# Mutating a minibinder against HigA

The target is a bacterial addiction module antidote protein of the HigA family.

Target sequence: MKESQSITSGEILLEKFMKPHGLSQYALAKELAVSPMRISEIVRGKRAITADTALRLGIYFGTGPDYWLRIQSECDLRKARLQAGKKIAHKVKPRVVAA

Starting binder: MKKSLEKVKKKLEKLIEDYEKGKPVDKAFSGAVEKLVEEMEDEDLNEEFAEEILNVLFELLYIIDKGEISKKKLKKVYEKMKKAIKKIEEEEEQ

Here is the predicted structure of the unmutated complex.
């Protein structure tokens, strides 16, 4: 289904890593040694993937932590642009440097 | 332990009944489910049983938060919960 994709980092975790491998949220939480509620909150988009979680995911899925942090940053930036991008662009001007 | 399972089952039945009567699915609705998750995490349950119950509750939270709730999806979640509880009750009778 095509739409303006506001895909969260949690949706990527769920759809591209958990579902294809049959991993439940509880099972993933046990493998990462974190609370099941943390995984639930990430999947639902209520919690960001922090450096600690990125390290755990990077080890478990073999991606390294940078993969998860880049995804989170891209999602955060997209959200900020959708919410306030035009307002920011009107208020903040590029620094002008004489060529 | 048995009280906790009956509480979860009863709460889900109430939520479905209220939804079918037109009650909106709001923050109080999702908060009630989150509280159930916290109560189940505090219980000293067999790990296999905890996994089955918690995953059903997490599926419900996902449906609520993504705005994908429907009568069909709620009934499907409730049937999963009933199956999980029945399995646990049968194993405890031994």
């Amino acid at each position: 289904m095509k739409e303006s994709q506001s895909i969260t980092s949690g949706e990527i975790l769920l759809e591209k890593f958990m579902k294809p491998h049959g991993l439940s949220q509880y099972a993933l939480a046990k493998e990462l040694a974190v609370s099941p509620m943390r995984i639930s909150e990430i999947v639902r988009g209520k919690r960001a993937i922090t450096a600690d979680t990125a390290l755990r995911l990077g080890i478990y899925f073999g991606t390294g932590p940078d993969y998860w942090l880049r995804i989170q940053s891209e999602c955060d930036l997209r959200k900020a642009r959708l919410q306030a991008g035009k307002k920011i662009a009107h208020k903040v001007k590029p620094r002008v440097v004489a060529a | 332990m048995k009280k906790s399972l009956e509480k979860v089952k009863k709460k889900l039945e109430k939520l479905i009944e209220d939804y079918e009567k037109g009650k909106p699915v709001d923050k109080a609705f999702s908060g009630a489910v989150e509280k159930l998750v916290e109560e189940m995490e505090d219980e000293d349950l067999n790990e296999e049983f905890a996994e089955e119950i918690l995953n059903v509750l997490f599926e419900l939270l996902y449906i609520i938060d993504k705005g994908e709730i429907s009568k069909k999806k709620l009934k499907k979640v409730y049937e999963k919960m009933k199956k999980a509880i029945k399995k646990i009750e049968e194993e405890e009778e031994q």

All structures and outcomes here are computed, not measured in experiments.

## Design 1: Glu41Met

True or false: Glu41Met strengthens predicted binding.

Result: False; predicted binding is essentially unchanged. On the binder's second helix, Glu41 only grazes the target's Pro36 and Met37, and methionine merely brushes Ser35 and Pro36. Neither engages much, so the starting design stays the baseline.

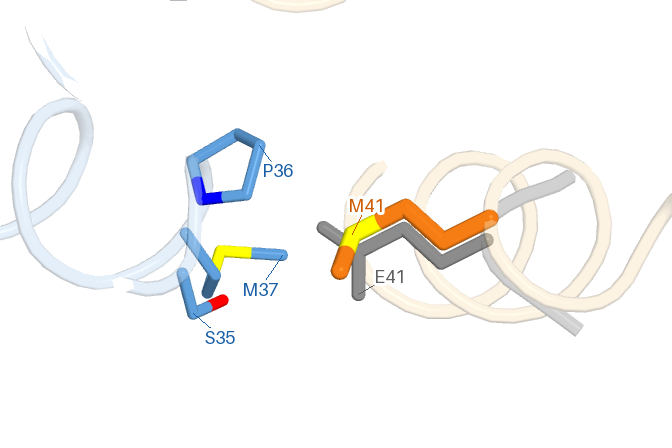
Glu41Met near the target's Ser35, Pro36 and Met37, with the old side chain gray, the new one orange and target residues blue. Only one of the repeated predictions is pictured each time, with dashes for its possible hydrogen bonds; the text follows the consensus of the predictions, so the two can differ.

## Design 2: Glu41Arg + Leu61Ile

Glu41Arg + Leu61Ile: keep or toss?

Result: Toss; predicted binding worsens. Arg41 just reaches the target's Ser35. On the third helix, Ile61 rests against the target's Arg44 as leucine did, but the binder's Phe58 loses contact with the target's Met37. The charge reversal or isoleucine's branching could be responsible.

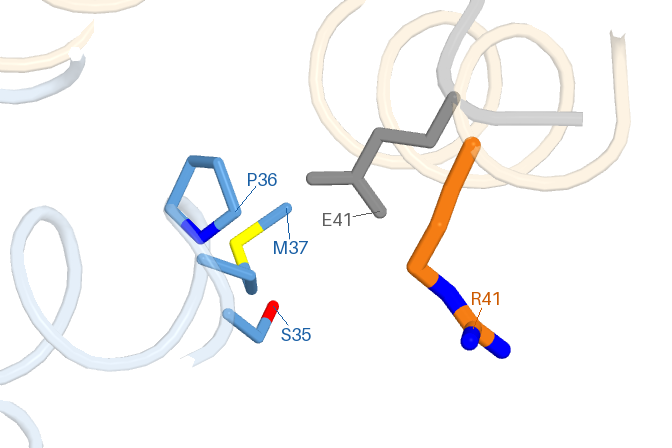
Glu41Arg beside the target's Ser35, Pro36 and Met37.

## Design 3: Val37Phe + Leu61Trp

Is the predicted effect of Val37Phe + Leu61Trp on affinity enhancing, neutral or detrimental?

Result: Strongly detrimental, with no reliable complex predicted. In the baseline, the binder's Val37 sits against the target's Met37, and Leu61 against its Arg44. Large aromatic rings may overcrowd one or both sites, and the pair is dropped.

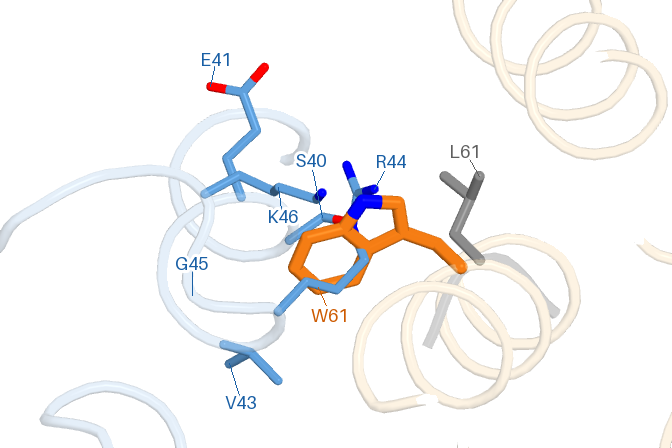
Leu61Trp, overlaid on the baseline's pose, near the target's Ser40, Val43 and Arg44.

## Design 4: Glu47Lys + Phe58Gln

Is Glu47Lys + Phe58Gln predicted to bind worse than the baseline?

Result: Yes, far worse, and the binder's placement becomes uncertain. Glu47, on the third helix, lies against the target's Tyr26 and forms a salt bridge with its Lys30, which lysine would probably repel. Glutamine removes the Phe58 ring that nestles among the target's Gln25, Pro36, Met37 and Ser40. Either loss could be costly.

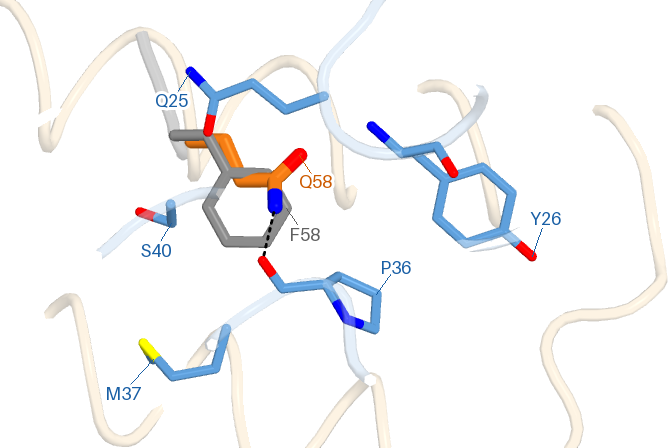
Phe58Gln among the target's Gln25, Tyr26, Pro36, Met37 and Ser40.

## Design 5: Glu47Ile + Leu61Glu

True or false: Glu47Ile + Leu61Glu improves predicted binding.

Result: False; it gets much weaker, and no dependable binding mode emerges. Isoleucine cannot keep Glu47's salt bridge to the target's Lys30. Glu61 might in principle pair with the target's Arg44, but it gives up leucine's nonpolar contact there. Their separate effects are unknown.

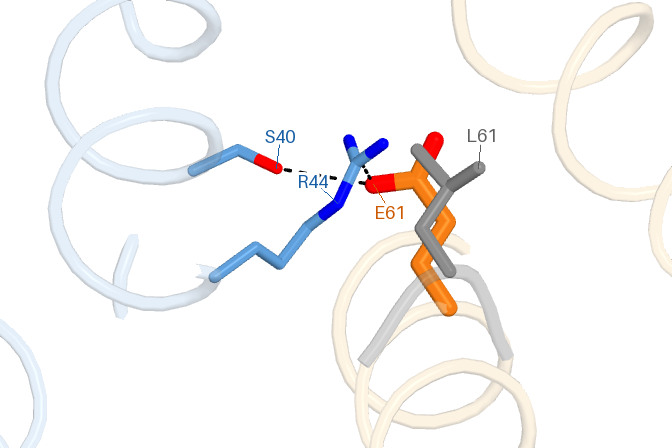
Leu61Glu next to the target's Ser40 and Arg44.

## Design 6: Glu51Asp + Asp65Met

Should we keep or toss Glu51Asp + Asp65Met?

Result: Toss; predicted binding falls sharply, leaving the arrangement in doubt. Both positions are on the third helix. Glu51 hydrogen-bonds to the target's Ser24 and leans on its Tyr26, contacts the shorter aspartate may not reach. Asp65 forms a salt bridge with the target's Arg44, which uncharged methionine cannot do.

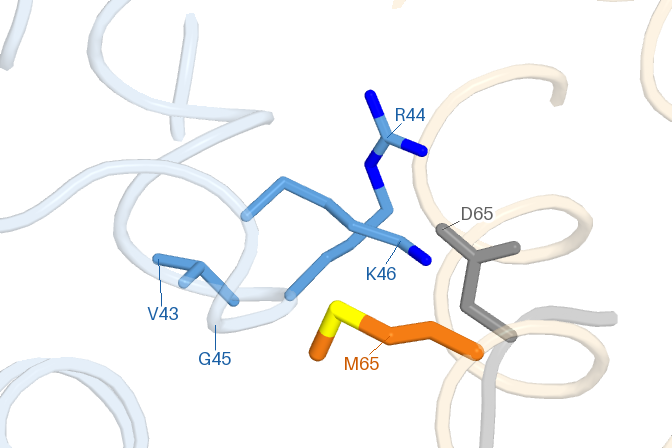
Asp65Met, superimposed on the baseline's pose, near the target's Val43, Arg44 and Lys46.

## Design 7: Gly31Lys + Glu34Asp

How would you classify the predicted effect of Gly31Lys + Glu34Asp: enhancing, neutral or detrimental?

Result: Detrimental. On the second helix, position 31 makes no lasting target contact as either residue, and Asp34 retains Glu34's salt bridge with the target's Arg44. The contacts do not explain the decline, and the baseline stands.

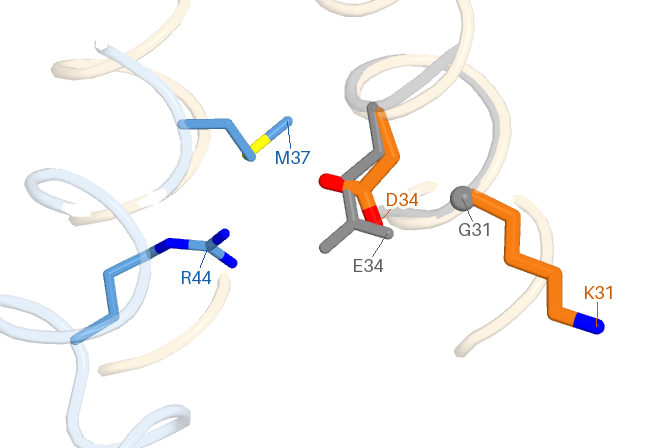
Glu34Asp and Gly31Lys, shown with the target's Met37 and Arg44.

## Design 8: Glu51Leu + Phe58His

Does Glu51Leu + Phe58His bind worse than the baseline in the prediction?

Result: Yes, much worse, with no trustworthy docked structure. Leucine cannot make Glu51's hydrogen bond to the target's Ser24. Histidine is smaller and more polar than Phe58, so it may fit less well against the target's Pro36 and Met37. Both Phe58 replacements fare badly, though each comes with another mutation.

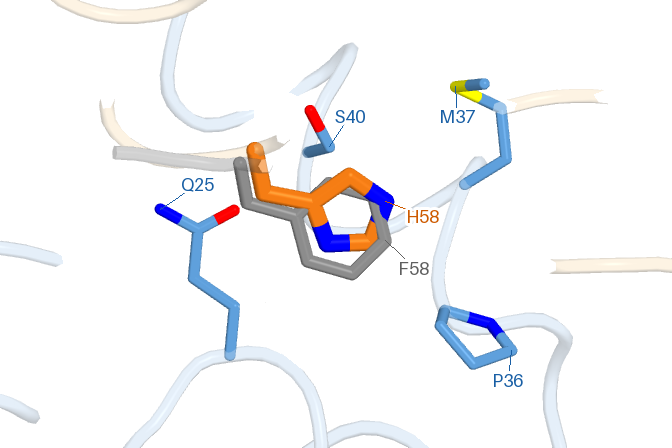
Phe58His, laid onto the baseline's pose, among the target's Gln25, Pro36, Met37 and Ser40.

## Design 9: Glu93Ala

True or false: Glu93Ala strengthens predicted binding.

Result: True, it improves. Position 93 is on the fourth helix, near the binder's C-terminus, and neither residue has a steady hold on the target. Contacts offer no explanation for the gain. This becomes the baseline.

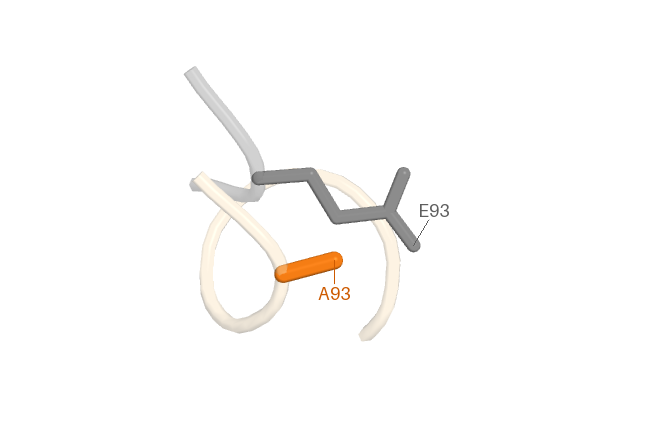
Glu93Ala, with no target residue close enough to draw.

## Design 10: Ala50Met + Tyr78Ile

Ala50Met + Tyr78Ile: keep or toss?

Result: Keep; predicted binding improves, and both mutations join the baseline. On the third helix, Ala50 hardly reaches the target's Tyr26, whereas the longer methionine settles against it. The binder's Glu47 also gains a hydrogen bond to that tyrosine. Position 78, on the fourth helix, has no stable target contact before or after. Better coverage of Tyr26 is a plausible cause, but Met50 is not tested alone.

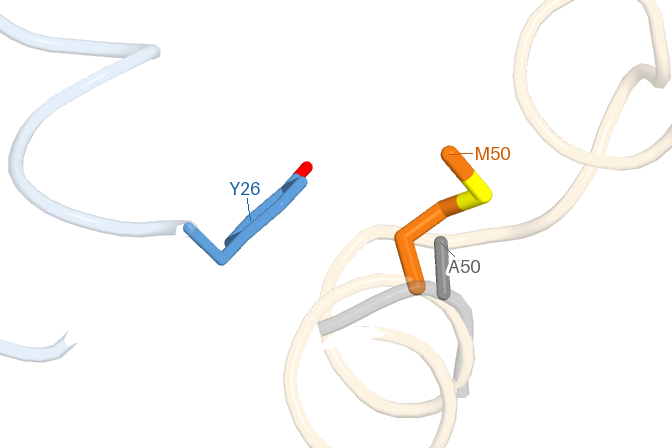
Ala50Met beside the target's Tyr26.

## Design 11: Val37Ser + Met50Phe

Is Val37Ser + Met50Phe predicted to be enhancing, neutral or detrimental?

Result: Detrimental, so it is set aside. Phe50 still lies against the target's Tyr26. Small, polar Ser37 only skims the target's Met37, where valine made firm contact, and the binder's Glu34 also loses touch with that methionine. Thinner packing there may be the cause, though Phe50 could contribute.

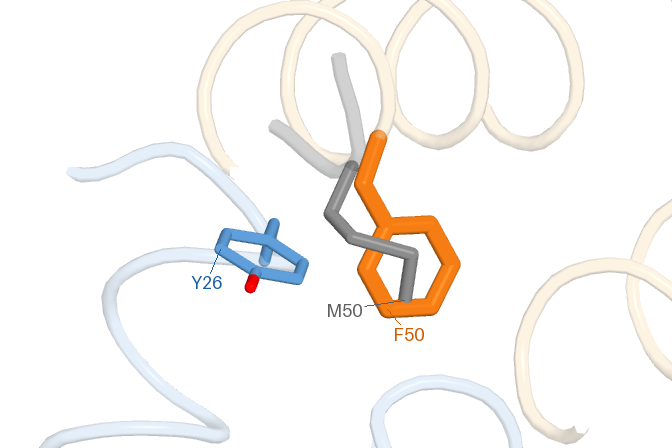
Met50Phe next to the target's Tyr26.

## Design 12: Glu41Lys

Is Glu41Lys a worse predicted binder than the baseline?

Result: Yes, it is worse. In this baseline, the binder's Glu41 rests on the target's Pro36 and hydrogen-bonds to the backbone of its Met37. Lysine keeps no regular contact. Since methionine was tolerated and the arginine-containing design also declined, positive charge may suit this spot poorly.

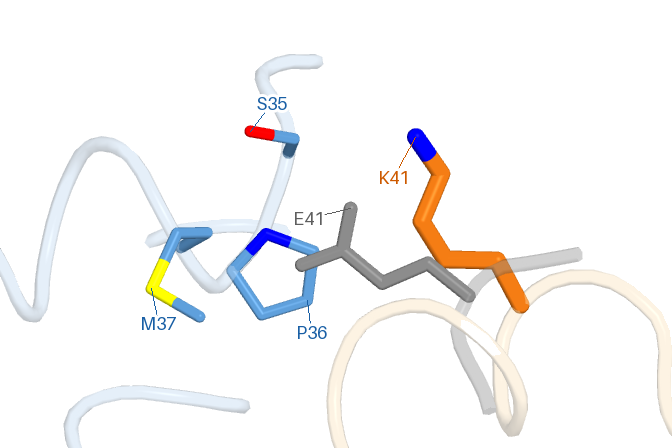
Glu41Lys near the target's Ser35, Pro36 and Met37.

## Design 13: Lys21Asn + Leu54Ile

True or false: Lys21Asn + Leu54Ile tightens predicted binding.

Result: True, and both mutations carry forward. Position 21, on the first helix, has no persistent target contact either way. On the third helix, Leu54 touches the target's Tyr26 and Pro36, while Ile54 keeps only Tyr26. The binder's Glu41 also loses its hydrogen bond to the target's backbone. These losses do not account for the improvement.

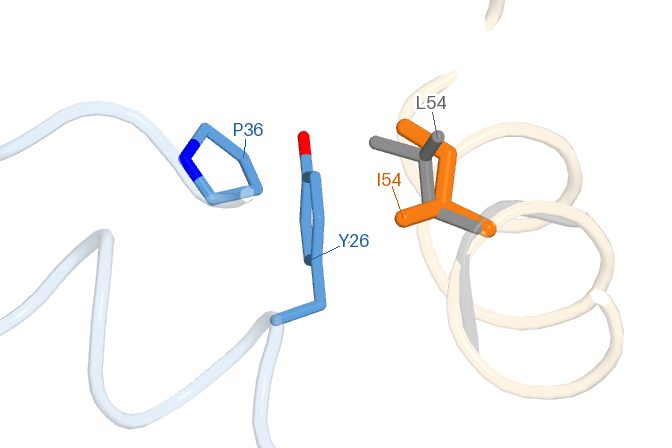
Leu54Ile with the target's Tyr26 and Pro36.

## Design 14: Val25Met

Is Val25Met one to keep or toss?

Result: Either; predicted binding is about the same, so the baseline retains valine. Neither side chain in this binder loop engages the target consistently. Elsewhere, the binder's Asp65 gains a salt bridge to the target's Lys46, without evident benefit.

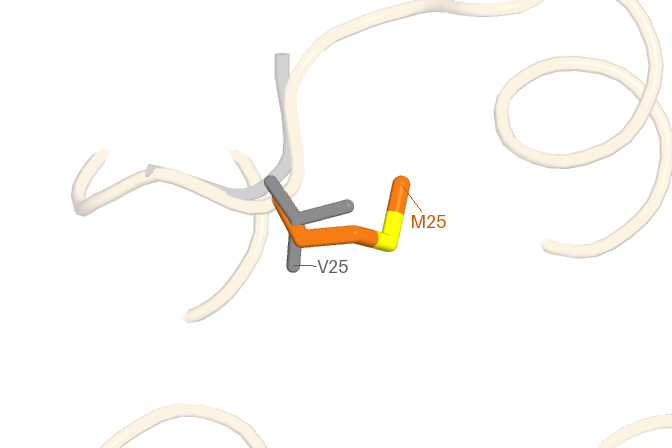
Val25Met, with no target residue near enough to show.

## Design 15: Glu47Asp

Classify the predicted effect of Glu47Asp: enhancing, neutral or detrimental?

Result: Neutral. Aspartate preserves the hydrogen bond to the target's Tyr26 and the salt bridge to its Lys30, and also nestles against that lysine. The binder's Asp65 again picks up the target's Lys46. Charge seems to matter more than length here. Glu47 stays in the baseline.

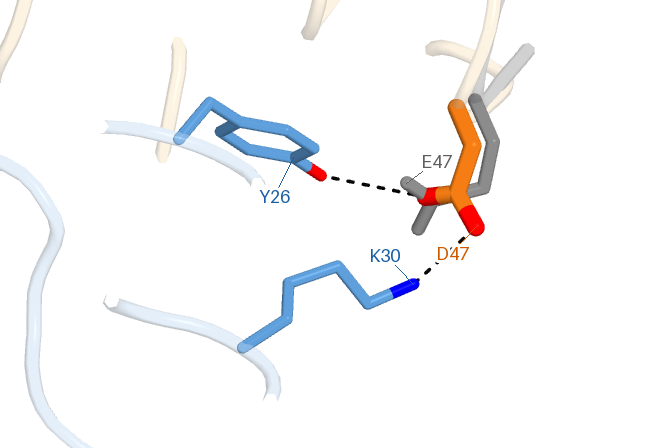
Glu47Asp beside the target's Tyr26 and Lys30.

## Design 16: Glu51Val + Asp65Phe

Is Glu51Val + Asp65Phe expected to bind worse than the baseline?

Result: Yes, far worse, and the modelled complex is unreliable. Short, branched valine replaces the Glu51 that lies along the target's Tyr26, while phenylalanine removes the charge pairing Asp65 with the target's Arg44. Design 6 changed the same positions with a similar outcome, but neither design separates them.

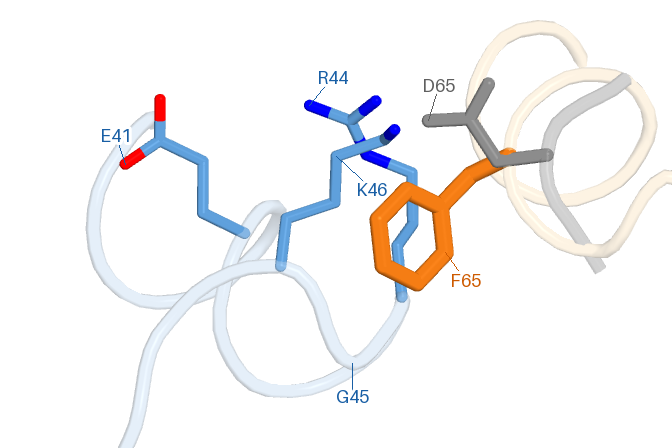
Asp65Phe, overlaid on the baseline's pose, near the target's Arg44, Gly45 and Lys46.

## Design 17: Glu47Met

True or false: Glu47Met strengthens predicted binding.

Result: False; it gets much weaker, and the mutation is discarded. Methionine loses the hydrogen bond to the target's Tyr26 and the salt bridge to its Lys30, with nothing lasting in their place. The binder's Met50 also slips off Tyr26. Given that aspartate works and the lysine and isoleucine designs fare badly, a carboxylate probably anchors this end of the helix.

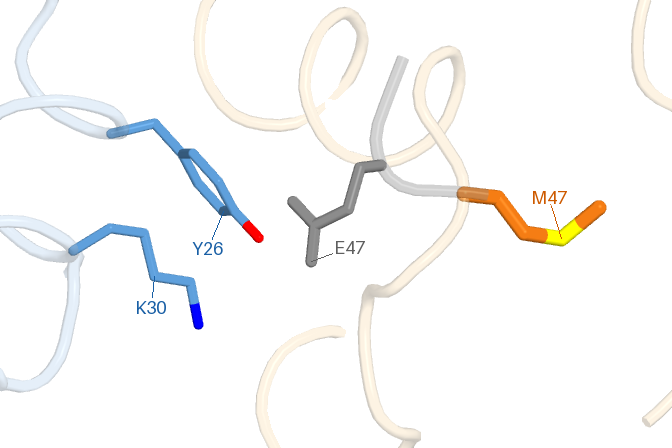
Glu47Met near the target's Tyr26 and Lys30.

## What HigA wants from a binder

Design 13 is the best overall, combining Lys21Asn + Ala50Met + Leu54Ile + Tyr78Ile + Glu93Ala. It is predicted to bind far better than the start, with a confidently modelled interface.

Final binder: MKKSLEKVKKKLEKLIEDYENGKPVDKAFSGAVEKLVEEMEDEDLNEEFMEEIINVLFELLYIIDKGEISKKKLKKVIEKMKKAIKKIEEEEAQ

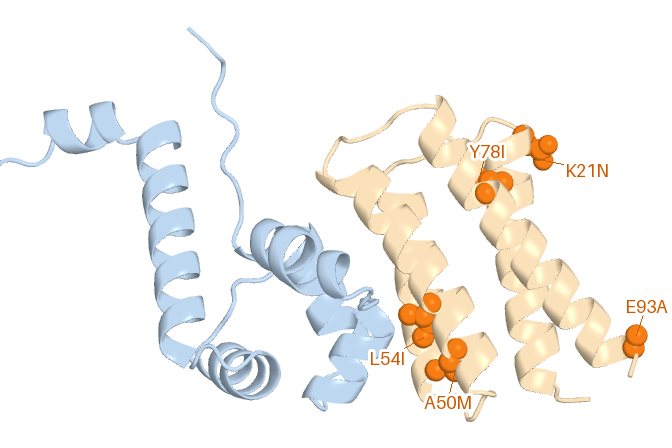
The final complex, with the target pale blue, the binder pale orange and side chains that differ from the start as orange spheres.

The predictions favor an interface carried mainly by the binder's third helix. The clearest preference is for an acid at position 47, facing the target's Tyr26 and Lys30. Met50, Glu51 and Ile54 surround that tyrosine, while Asn55 hydrogen-bonds to its backbone and to the target's Ser24.

In the middle, the favored design places aromatic Phe58 against the target's Pro36 and Met37, with compact, nonpolar Val37 also meeting Met37. Further along, the binder's acidic Glu34 and Asp65 and nonpolar Leu61 hold the target's Arg44. The binder's Tyr62 covers the target's Leu14 and Val43, and its Lys66 pairs with the target's Glu11, though neither binder position was varied.

The predictions argue against removing the acid at binder position 47 or putting a positive charge at 41. On the weaker evidence of paired mutations, they also discourage polar residues at 58, bulky rings at 37 or 61, and replacing Glu51 or Asp65.